Reviewing a nanobody against an XRE-family helix-turn-helix domain

The starting design is a 122-residue nanobody that lies against the helices and connecting loops of an XRE-family helix-turn-helix domain, from a DNA-binding transcriptional regulator of Coprobacillaceae. All structures and binding effects described here are computed, not measured in a laboratory.

Target sequence: MYNNFNLRIGQYLKNARKKNGLTQEELGKMIGKSKAWYVDIERGKNNLYFSDAKSLCEALNIDINELAKYAGGNDFHPKK

Starting nanobody: QVQLQESGGGLVQAGGSLRLSCAASGRTDSRIRNGWFRQAPGKEREFVAAVTVDTGKTYNADSVKGRFTISRDNAKNTVSLQMNSLKPEDTAVYYCAAIVRPRGSSSHIRYWGQGTQVTVSS

Folding the sequences together gives this model.
């Protein structure tokens, strides 16, 4: 749960950040966080609070529902 | 190619105000965001404020929130930073930035001005 979900969040955010032409420092600071905090989110090291996810999606102009769907895995399938 | 020129820097007493301007010239189509950054002696350049071109939405670093206001004049192709309630900690060289996605490119280019000195005396 914890590591794979957080890693997928980080991947999604990294791609969106690059498409927006933002550095990790800029994006972190834009939502009131440090560069280091944001780096850890992209690396999947820390859980992302919903309020921070909302702020990031607004800053990146992406849909929080699509982030959640990706993080939960489009490739998710029940154990056989 | 985008060229950026800052103006409005100088010496000001703590608690005072300054207004920085950034004039852009050259090819300015495909610009997506303008920003202000600053670099104090012995420190890395840090984010101060940004404005998105298409929505006009602004962002401020926490250290300047409520004191600095970024604005953009589309007709004059200028970006400004109103700096109120200045503190000695705001002393730095301030840089204007423009982020551009050239036509037909998936990449972004970041252009920088030459910087303008702001000195806040106590």
């Amino acid at each position: 749960m914890y590591n794979n979900f957080n890693l997928r969040i980080g991947q999604y955010l990294k791609n969106a950040r690059k498409k927006n032409g933002l550095t990790q420092e800029e994006l972190g600071k834009m939502i009131g966080k440090s560069k280091a905090w944001y780096v850890d989110i992209e690396r999947g090291k820390n859980n992302l609070y919903f309020s921070d996810a909302k702020s990031l999606c607004e800053a990146l102009n992406i849909d929080i529902n699509e982030l959640a769907k990706y993080a939960g895995g489009n490739d998710f399938h029940p154990k056989k | 190619q985008v060229q950026l020129q800052e103006s409005g820097g100088g010496l000001v007493q703590a608690g005072g105000s300054l207004r920085l301007s950034c004039a852009a010239s050259g090819r300015t189509d495909s610009r997506i965001r303008n920003g202000w950054f600053r670099q104090a002696p012995g420190k890395e350049r840090e984010f101060v404020a940004a404005v998105t071109v298409d929505t006009g939405k602004t962002y401020n670093a926490d250290s300047v929130k409520g004191r600095f206001t970024i604005s953009r004049d589309n007709a004059k192709n200028t970006v400004s930073l109103q700096m109120n309630s200045l503190k000695p900690e705001d002393t730095a060289v301030y840089y204007c930035a423009a982020i551009v996605r050239p036509r037909g490119s998936s990449s972004h280019i970041r252009y920088w001005g030459q910087g303008t000195q702001v000195t806040v005396s106590s």

Numbering is sequential along each chain, with no antibody scheme applied. The binder's Arg33 (CDR1), His108 and Arg110 (both CDR3) hydrogen-bond to the backbone of target Lys19 to Gly21, where a helix ends in a loop. Arg110 also forms a salt bridge with target Glu26. Framework Phe37 rests on that glutamate, framework Phe47 on target Lys29 and Met30, and CDR2 Tyr59 on target Met30 and Ala59. Every substitution is in the binder, and each mutant is compared with its parent, the best design up to that point.

With p.Arg33Ser and p.Tyr59Leu, the predicted grip on the target loosens. Serine is probably too short to reach the backbone of target Asn20 and Gly21 as arginine does, and leucine replaces the ring lying on target Met30 and Ala59. The mutant has no reliable pose, so its contacts are unknown.

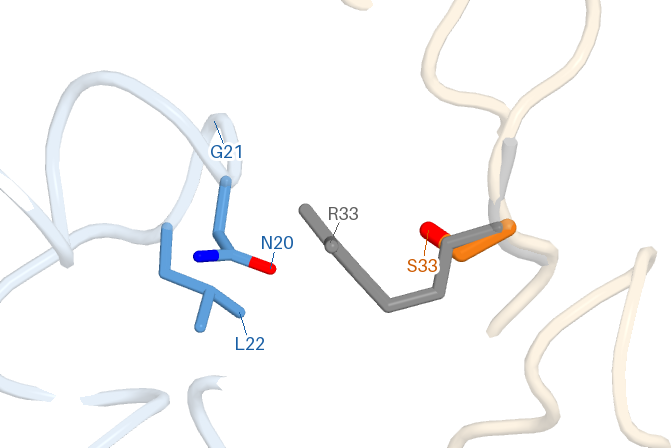
p.Arg33Ser overlaid on the parent's pose near target Asn20, Gly21 and Leu22, with the old side chain gray, the new one orange and target residues blue. Throughout, dashed lines are the polar contacts of just the one model drawn; some don't hold up in repeat predictions, and the text doesn't count them.

Relative to the parent, p.Arg33Leu, p.Arg101Phe and p.Arg110Lys make a poorer predicted binder. Leucine cannot supply Arg33's side-chain hydrogen bonds, while CDR3 Arg101 only grazes target Lys19 to begin with. Lysine keeps the charge at 110 but may struggle to engage target Gly21 and Glu26 together. No dependable pose emerges to check this.

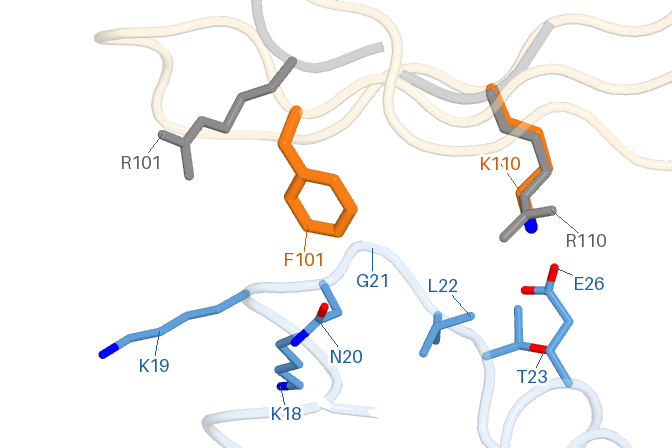
p.Arg110Lys and p.Arg101Phe overlaid on the parent's pose, with target Lys19, Gly21 and Glu26.

The computed effect of p.Arg33His, p.Ser107Glu and p.His108Thr is a large improvement. His33 trades arginine's backbone bonds for a hydrogen bond and close contact with target Asn20, and still touches target Leu22. Thr108 gives up the bond to target Lys19 but stays against Asn20 and Gly21, while CDR3 position 107 makes no lasting contact either way. Binder Asp54 now bonds to target Asn61, and binder Ile99 meets target Leu22. Smaller side chains may let the surfaces settle closer, though no one substitution can take the credit. This mutant becomes the parent.

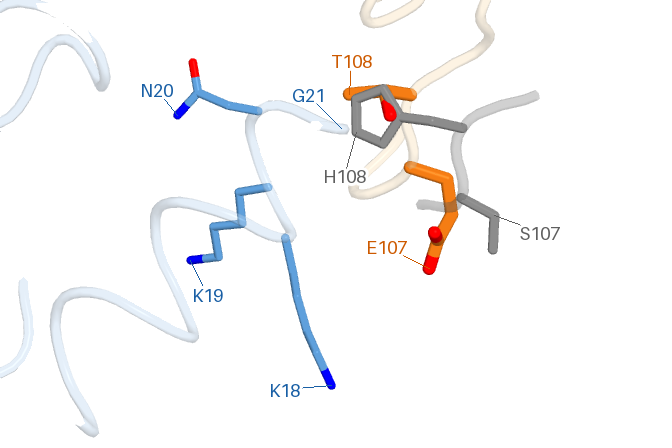
p.His108Thr and p.Ser107Glu beside target Lys18, Lys19, Asn20 and Gly21.

Together, p.Asp54Gln, p.Ile99Gln and p.Arg101Gln are a predicted loss for binding. Gln54, in CDR2, keeps the bond to target Asn61. Gln99, in CDR3, gains a bond to the target Gly21 backbone but loses isoleucine's contact with Leu22. Gln101 drops arginine's bond to the target Lys19 backbone, which binder Thr108 picks up. The new polar contacts may not repay the lost hydrophobic one.

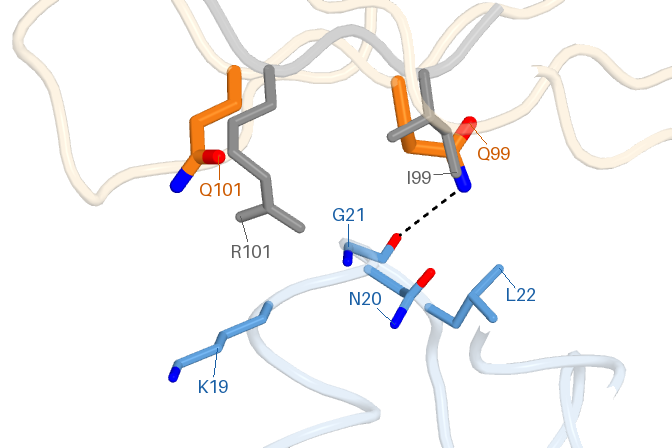
p.Ile99Gln and p.Arg101Gln with target Lys19, Asn20, Gly21 and Leu22.

For p.Ala50Ser, p.Thr52Asp and p.Thr108Ser, the takeaway is that predicted binding deteriorates sharply. In the parent, CDR2 Ala50 brushes target Met30, and Thr52 brushes target Glu58 and Ala59. Aspartate could repel that glutamate, and serine at 108 removes a methyl group beside target Asn20 and Gly21. Without a trustworthy pose, these remain guesses.

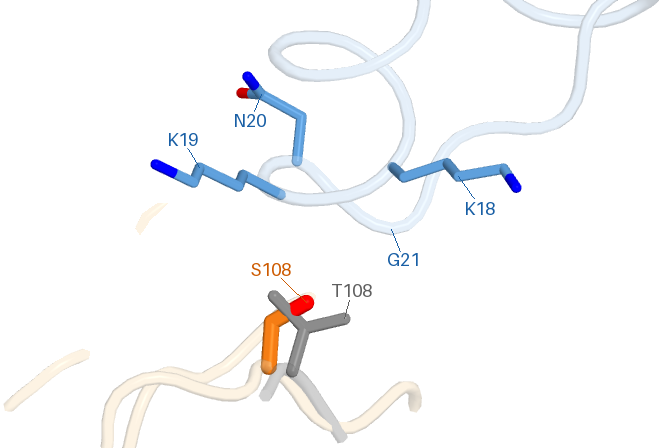
p.Thr108Ser overlaid on the parent's pose, with target Lys19, Asn20 and Gly21.

The mutant with p.His33Pro, p.Tyr59Phe and p.Arg110Ala is expected to bind far more weakly than the parent. Proline removes the ring that bonds to target Asn20, and alanine can make neither of Arg110's links to target Gly21 and Glu26. The model finds no convincing placement, and the milder loss of the tyrosine hydroxyl cannot be judged separately.

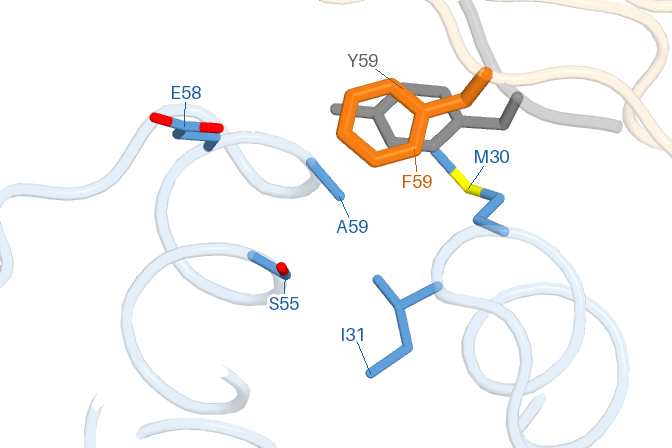
p.Tyr59Phe near target Met30, Glu58 and Ala59.

With p.Asp54Phe, the modelled grip tightens. Aspartate's hydrogen bond to target Asn61 gives way to a glancing contact from the ring, so that bond appears dispensable. Removing a negative charge near target Glu58 might help, but the contacts themselves do not explain the gain. Phe54 is carried into the new parent.

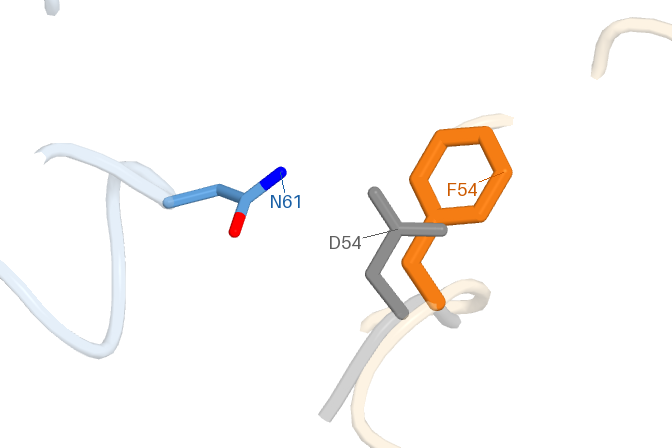
p.Asp54Phe beside target Asn61.

Against that parent, p.Tyr59Gly makes a poorer predicted binder. The tyrosine covers target Met30 and Ala59 and, in this parent, bonds to the Ala59 backbone, whereas glycine only skims target Lys29 and Met30. Binder Ala50 and Lys57 gain contact with target Met30 and Ser55 respectively, while binder Arg101 stops resting on target Lys19. In this background, the adjustments apparently fall short of replacing the ring.

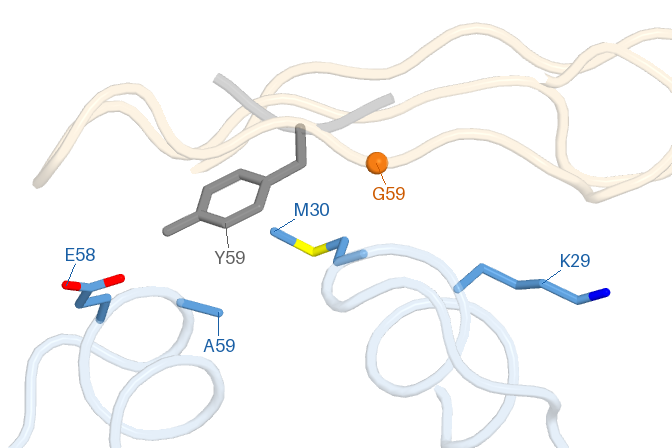
p.Tyr59Gly with target Lys29, Met30, Glu58 and Ala59.

The predicted effect of p.Ala50Trp, p.Phe54Asn and p.Arg110Leu is a large reduction, and the binder adopts a different pose. Trp50 lies on target Met30, Asn54 has no persistent partner, and Leu110 sits against target Asn20, without arginine's links to Gly21 and Glu26. Either added bulk or the missing salt bridge could drive the shift.

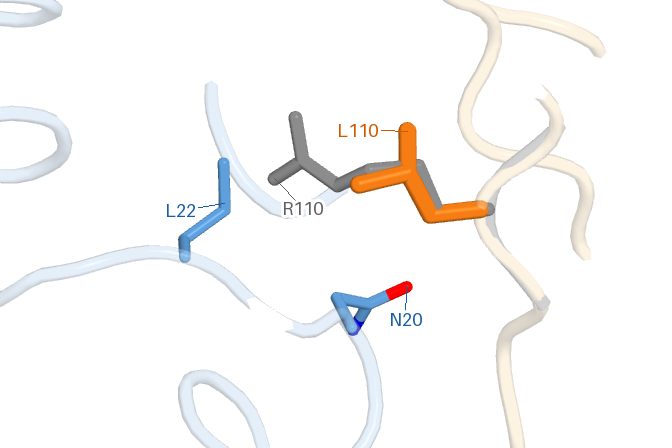
p.Arg110Leu with target Asn20 and Leu22, the parent overlaid on the mutant's pose.

The combination of p.His33Arg, p.Lys57Ser and p.Ile99Val is a heavy predicted loss. Arg33 recovers its original backbone bonds but lacks histidine's close fit against target Asn20. Ser57, in CDR2, loses lysine's salt bridge to target Glu58, and the shorter Val99 no longer reaches target Leu22. Binder Tyr59 also loses its bond to target Ala59, so the damage is probably spread across the interface.

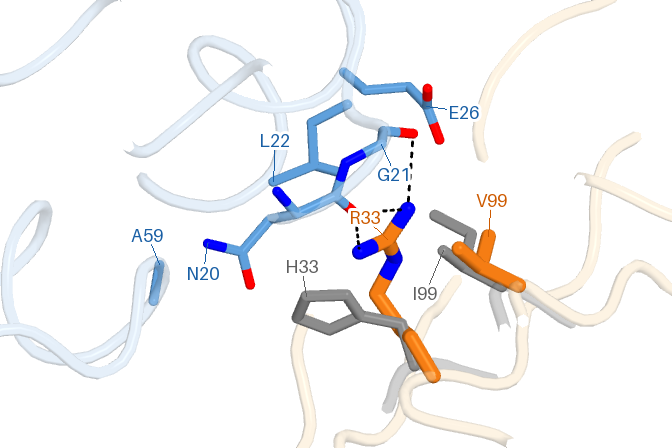
p.His33Arg and p.Ile99Val with target Asn20, Gly21 and Leu22.

With p.Phe54Asp, p.Thr108Leu and p.Ile109Arg, computed binding deteriorates greatly, and no pose is credible. Aspartate undoes the earlier gain at 54, and leucine may crowd target Gly21, where threonine fits. CDR3 Ile109 has no regular target contact, so any role for its replacement is unexplained.

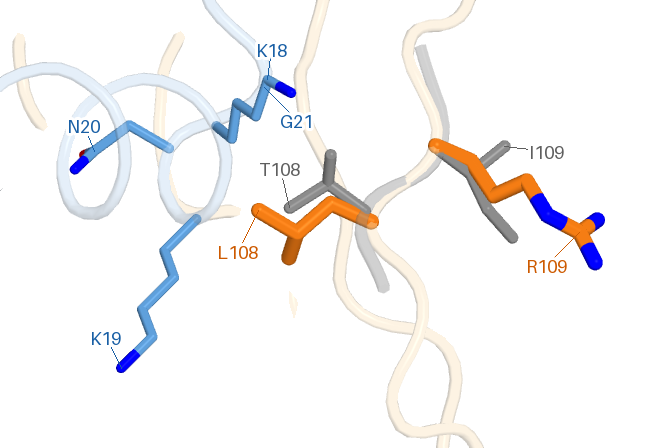
p.Thr108Leu and p.Ile109Arg overlaid on the parent's pose, with target Lys19, Asn20 and Gly21.

The mutant carrying p.Arg31Ile, p.His33Arg and p.Thr108Leu is expected to bind much more weakly than the parent. CDR1 Arg31 has no stable partner, but the other substitutions put larger side chains where His33 and Thr108 meet target Asn20 and Gly21. Crowding is plausible, though the pose is too uncertain to show it.

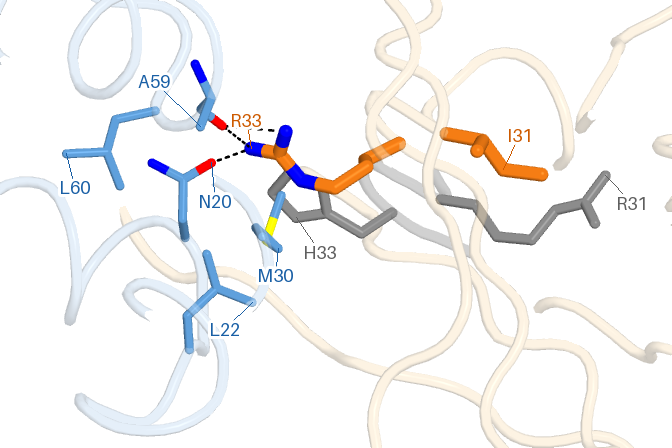
p.His33Arg and p.Arg31Ile with target Asn20, Leu22 and Ala59.

With p.Ile99Val and p.Arg110Ile, the predicted grip loosens drastically, leaving no well-defined pose. Valine shortens the side chain that lies on target Gly21 and Leu22, and isoleucine offers neither a charge for target Glu26 nor a side-chain donor for Gly21. Both probably weaken the hold on the same loop.

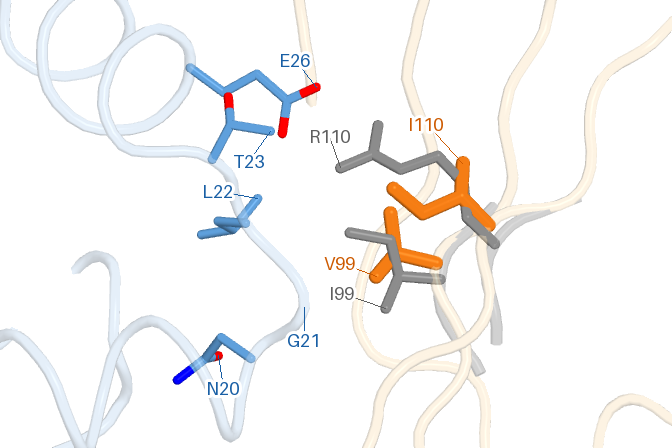
p.Arg110Ile and p.Ile99Val overlaid on the parent's pose, with target Gly21, Leu22 and Glu26.

Relative to the parent, p.Phe54His and p.Arg101Trp make a much poorer predicted binder. His54 grazes target Asn61 much as phenylalanine does. The visible change is at 101, where arginine lies along target Lys19 and bonds to its backbone, while tryptophan hardly reaches it. That is the likelier cause, although it is not isolated.

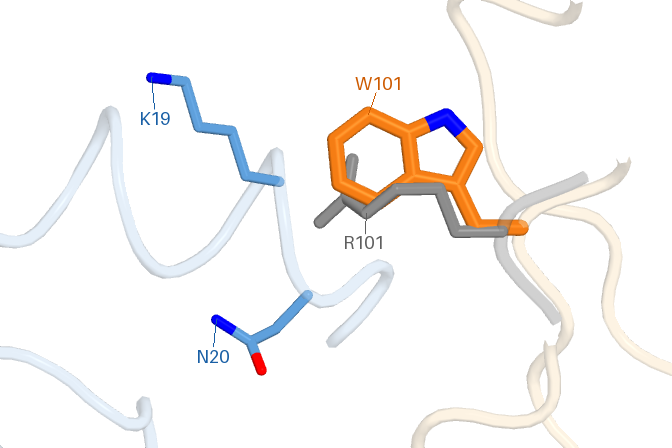
p.Arg101Trp beside target Lys19 and Asn20.

The modelled effect of p.His33Lys is a large reduction. Lysine keeps the hydrogen bond to target Asn20 and the contact with Leu22, and adds a bond to the target Ala59 backbone. However, it no longer lies against Asn20, and binder Arg101 loses its packing on target Lys19. This single substitution suggests that histidine's compact, largely neutral ring matters more than an extra hydrogen bond.

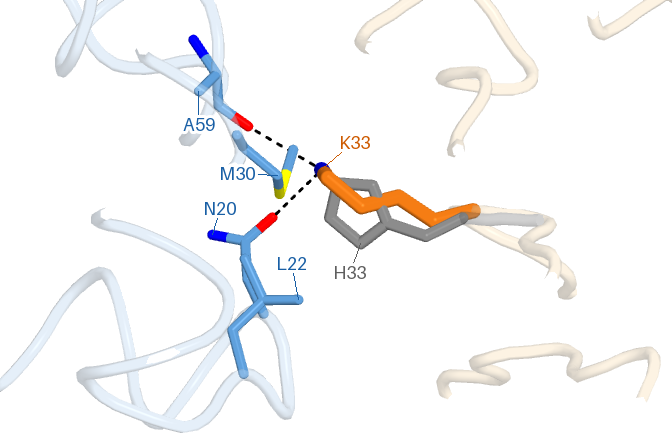
p.His33Lys with target Asn20, Leu22, Met30 and Ala59.

Together, p.Thr55Lys, p.Tyr59Glu and p.Thr108Leu are a major predicted loss. CDR2 Thr55 only brushes target Asn61 in the parent. Glutamate brings a charge to the largely nonpolar patch at target Met30 and Ala59, and leucine again adds bulk by target Gly21. Either could hurt, but there is no settled pose to inspect.

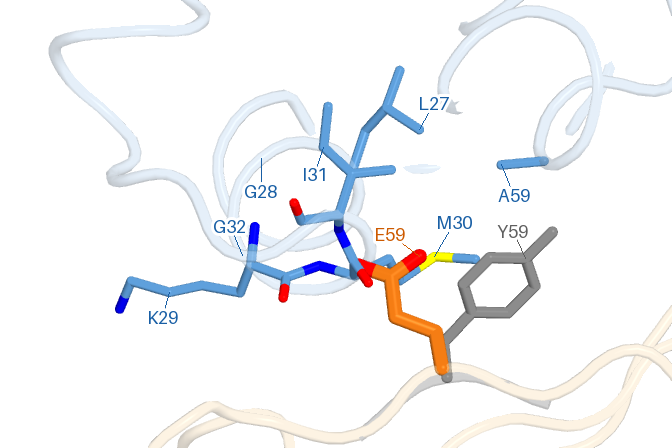
p.Tyr59Glu overlaid on the parent's pose, with target Lys29, Met30 and Ala59.

For p.Arg31Ile with p.Tyr59Gly, the takeaway is that predicted binding improves greatly. Position 31 makes no sustained contact before or after, and Gly59 scarcely meets target Met30. Yet binder Ala50 now rests on that methionine, and binder Thr52 and Thr55 bond to the backbone of target Ala59 and Glu58 respectively, while Arg101 loses its packing on target Lys19. Removing the ring may let CDR2 approach the helix. Because p.Tyr59Gly alone weakens predicted binding from this same parent, the gain depends on Ile31, for reasons its contacts do not reveal. Both substitutions are carried forward.

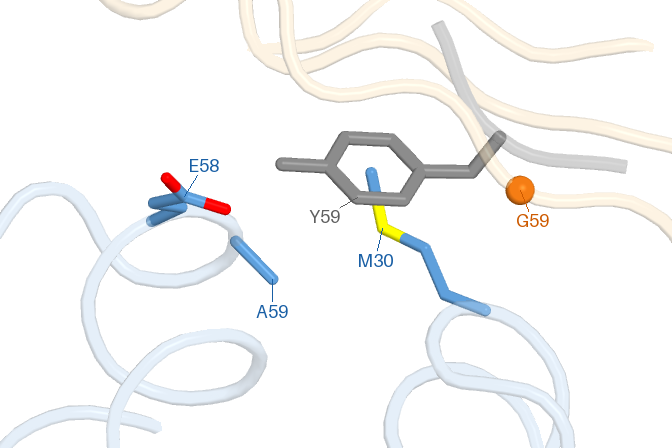
p.Tyr59Gly with target Met30, Glu58 and Ala59.

The mutant with p.Ile32Phe and p.Ser106Ala is predicted to bind more weakly than this parent. CDR1 Ile32 sits against target Asn20, whereas phenylalanine only skims Lys19 and Asn20, and binder Phe54 loses its contact with target Asn61. CDR3 position 106 has no steady partner in either form, so a poor fit of the larger ring at 32 is the likelier explanation.

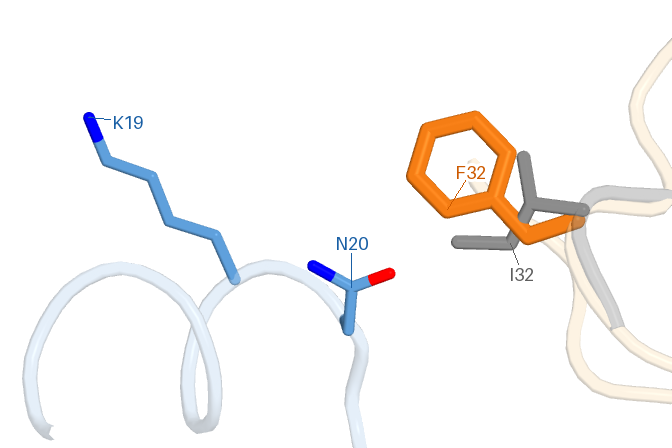
p.Ile32Phe beside target Lys19 and Asn20.

The best design overall carries p.Arg31Ile, p.Arg33His, p.Asp54Phe, p.Tyr59Gly, p.Ser107Glu and p.His108Thr. Its interface is modelled with confidence, and it is predicted to bind far better than the starting design.

Best design: QVQLQESGGGLVQAGGSLRLSCAASGRTDSIIHNGWFRQAPGKEREFVAAVTVFTGKTGNADSVKGRFTISRDNAKNTVSLQMNSLKPEDTAVYYCAAIVRPRGSSETIRYWGQGTQVTVSS

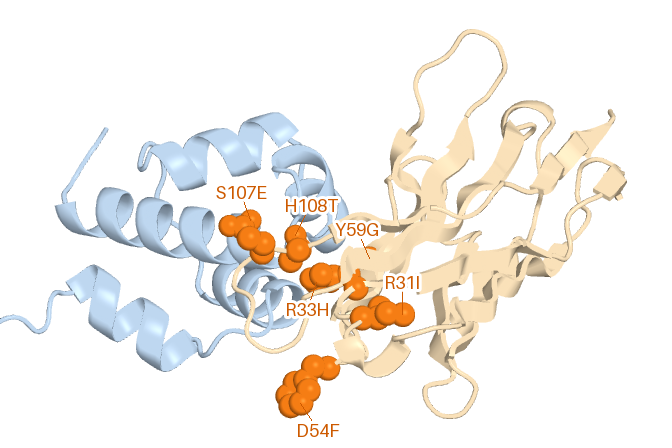
The whole final complex, with the target pale blue, the binder pale orange and side chains that differ from the start as orange spheres.

The predictions favor a close fit around target Lys19 to Leu22: a histidine ring at binder position 33, a small threonine at 108, and isoleucines at 32 and 99. They also favor arginines at 101 and 110, reaching the target backbone and, from 110, target Glu26. Apart from histidine, these preferences rest on mutants with several substitutions. Framework Phe37 and Phe47 cover the target's Glu26 to Met30 helix and remain untested.

Along the target's Ser55 to Asn61 stretch, the predictions favor Phe54 over aspartate, with Lys57 lying on the helix, Thr52 and Thr55 bonding to its backbone, and a small Ala50 against nearby target Met30. Binder Gly59 is favored only in company with Ile31; otherwise tyrosine does better. The changes to avoid are long, positively charged side chains at 33, extra bulk at 108, removal of Arg110, and giving up close packing merely to add a hydrogen bond.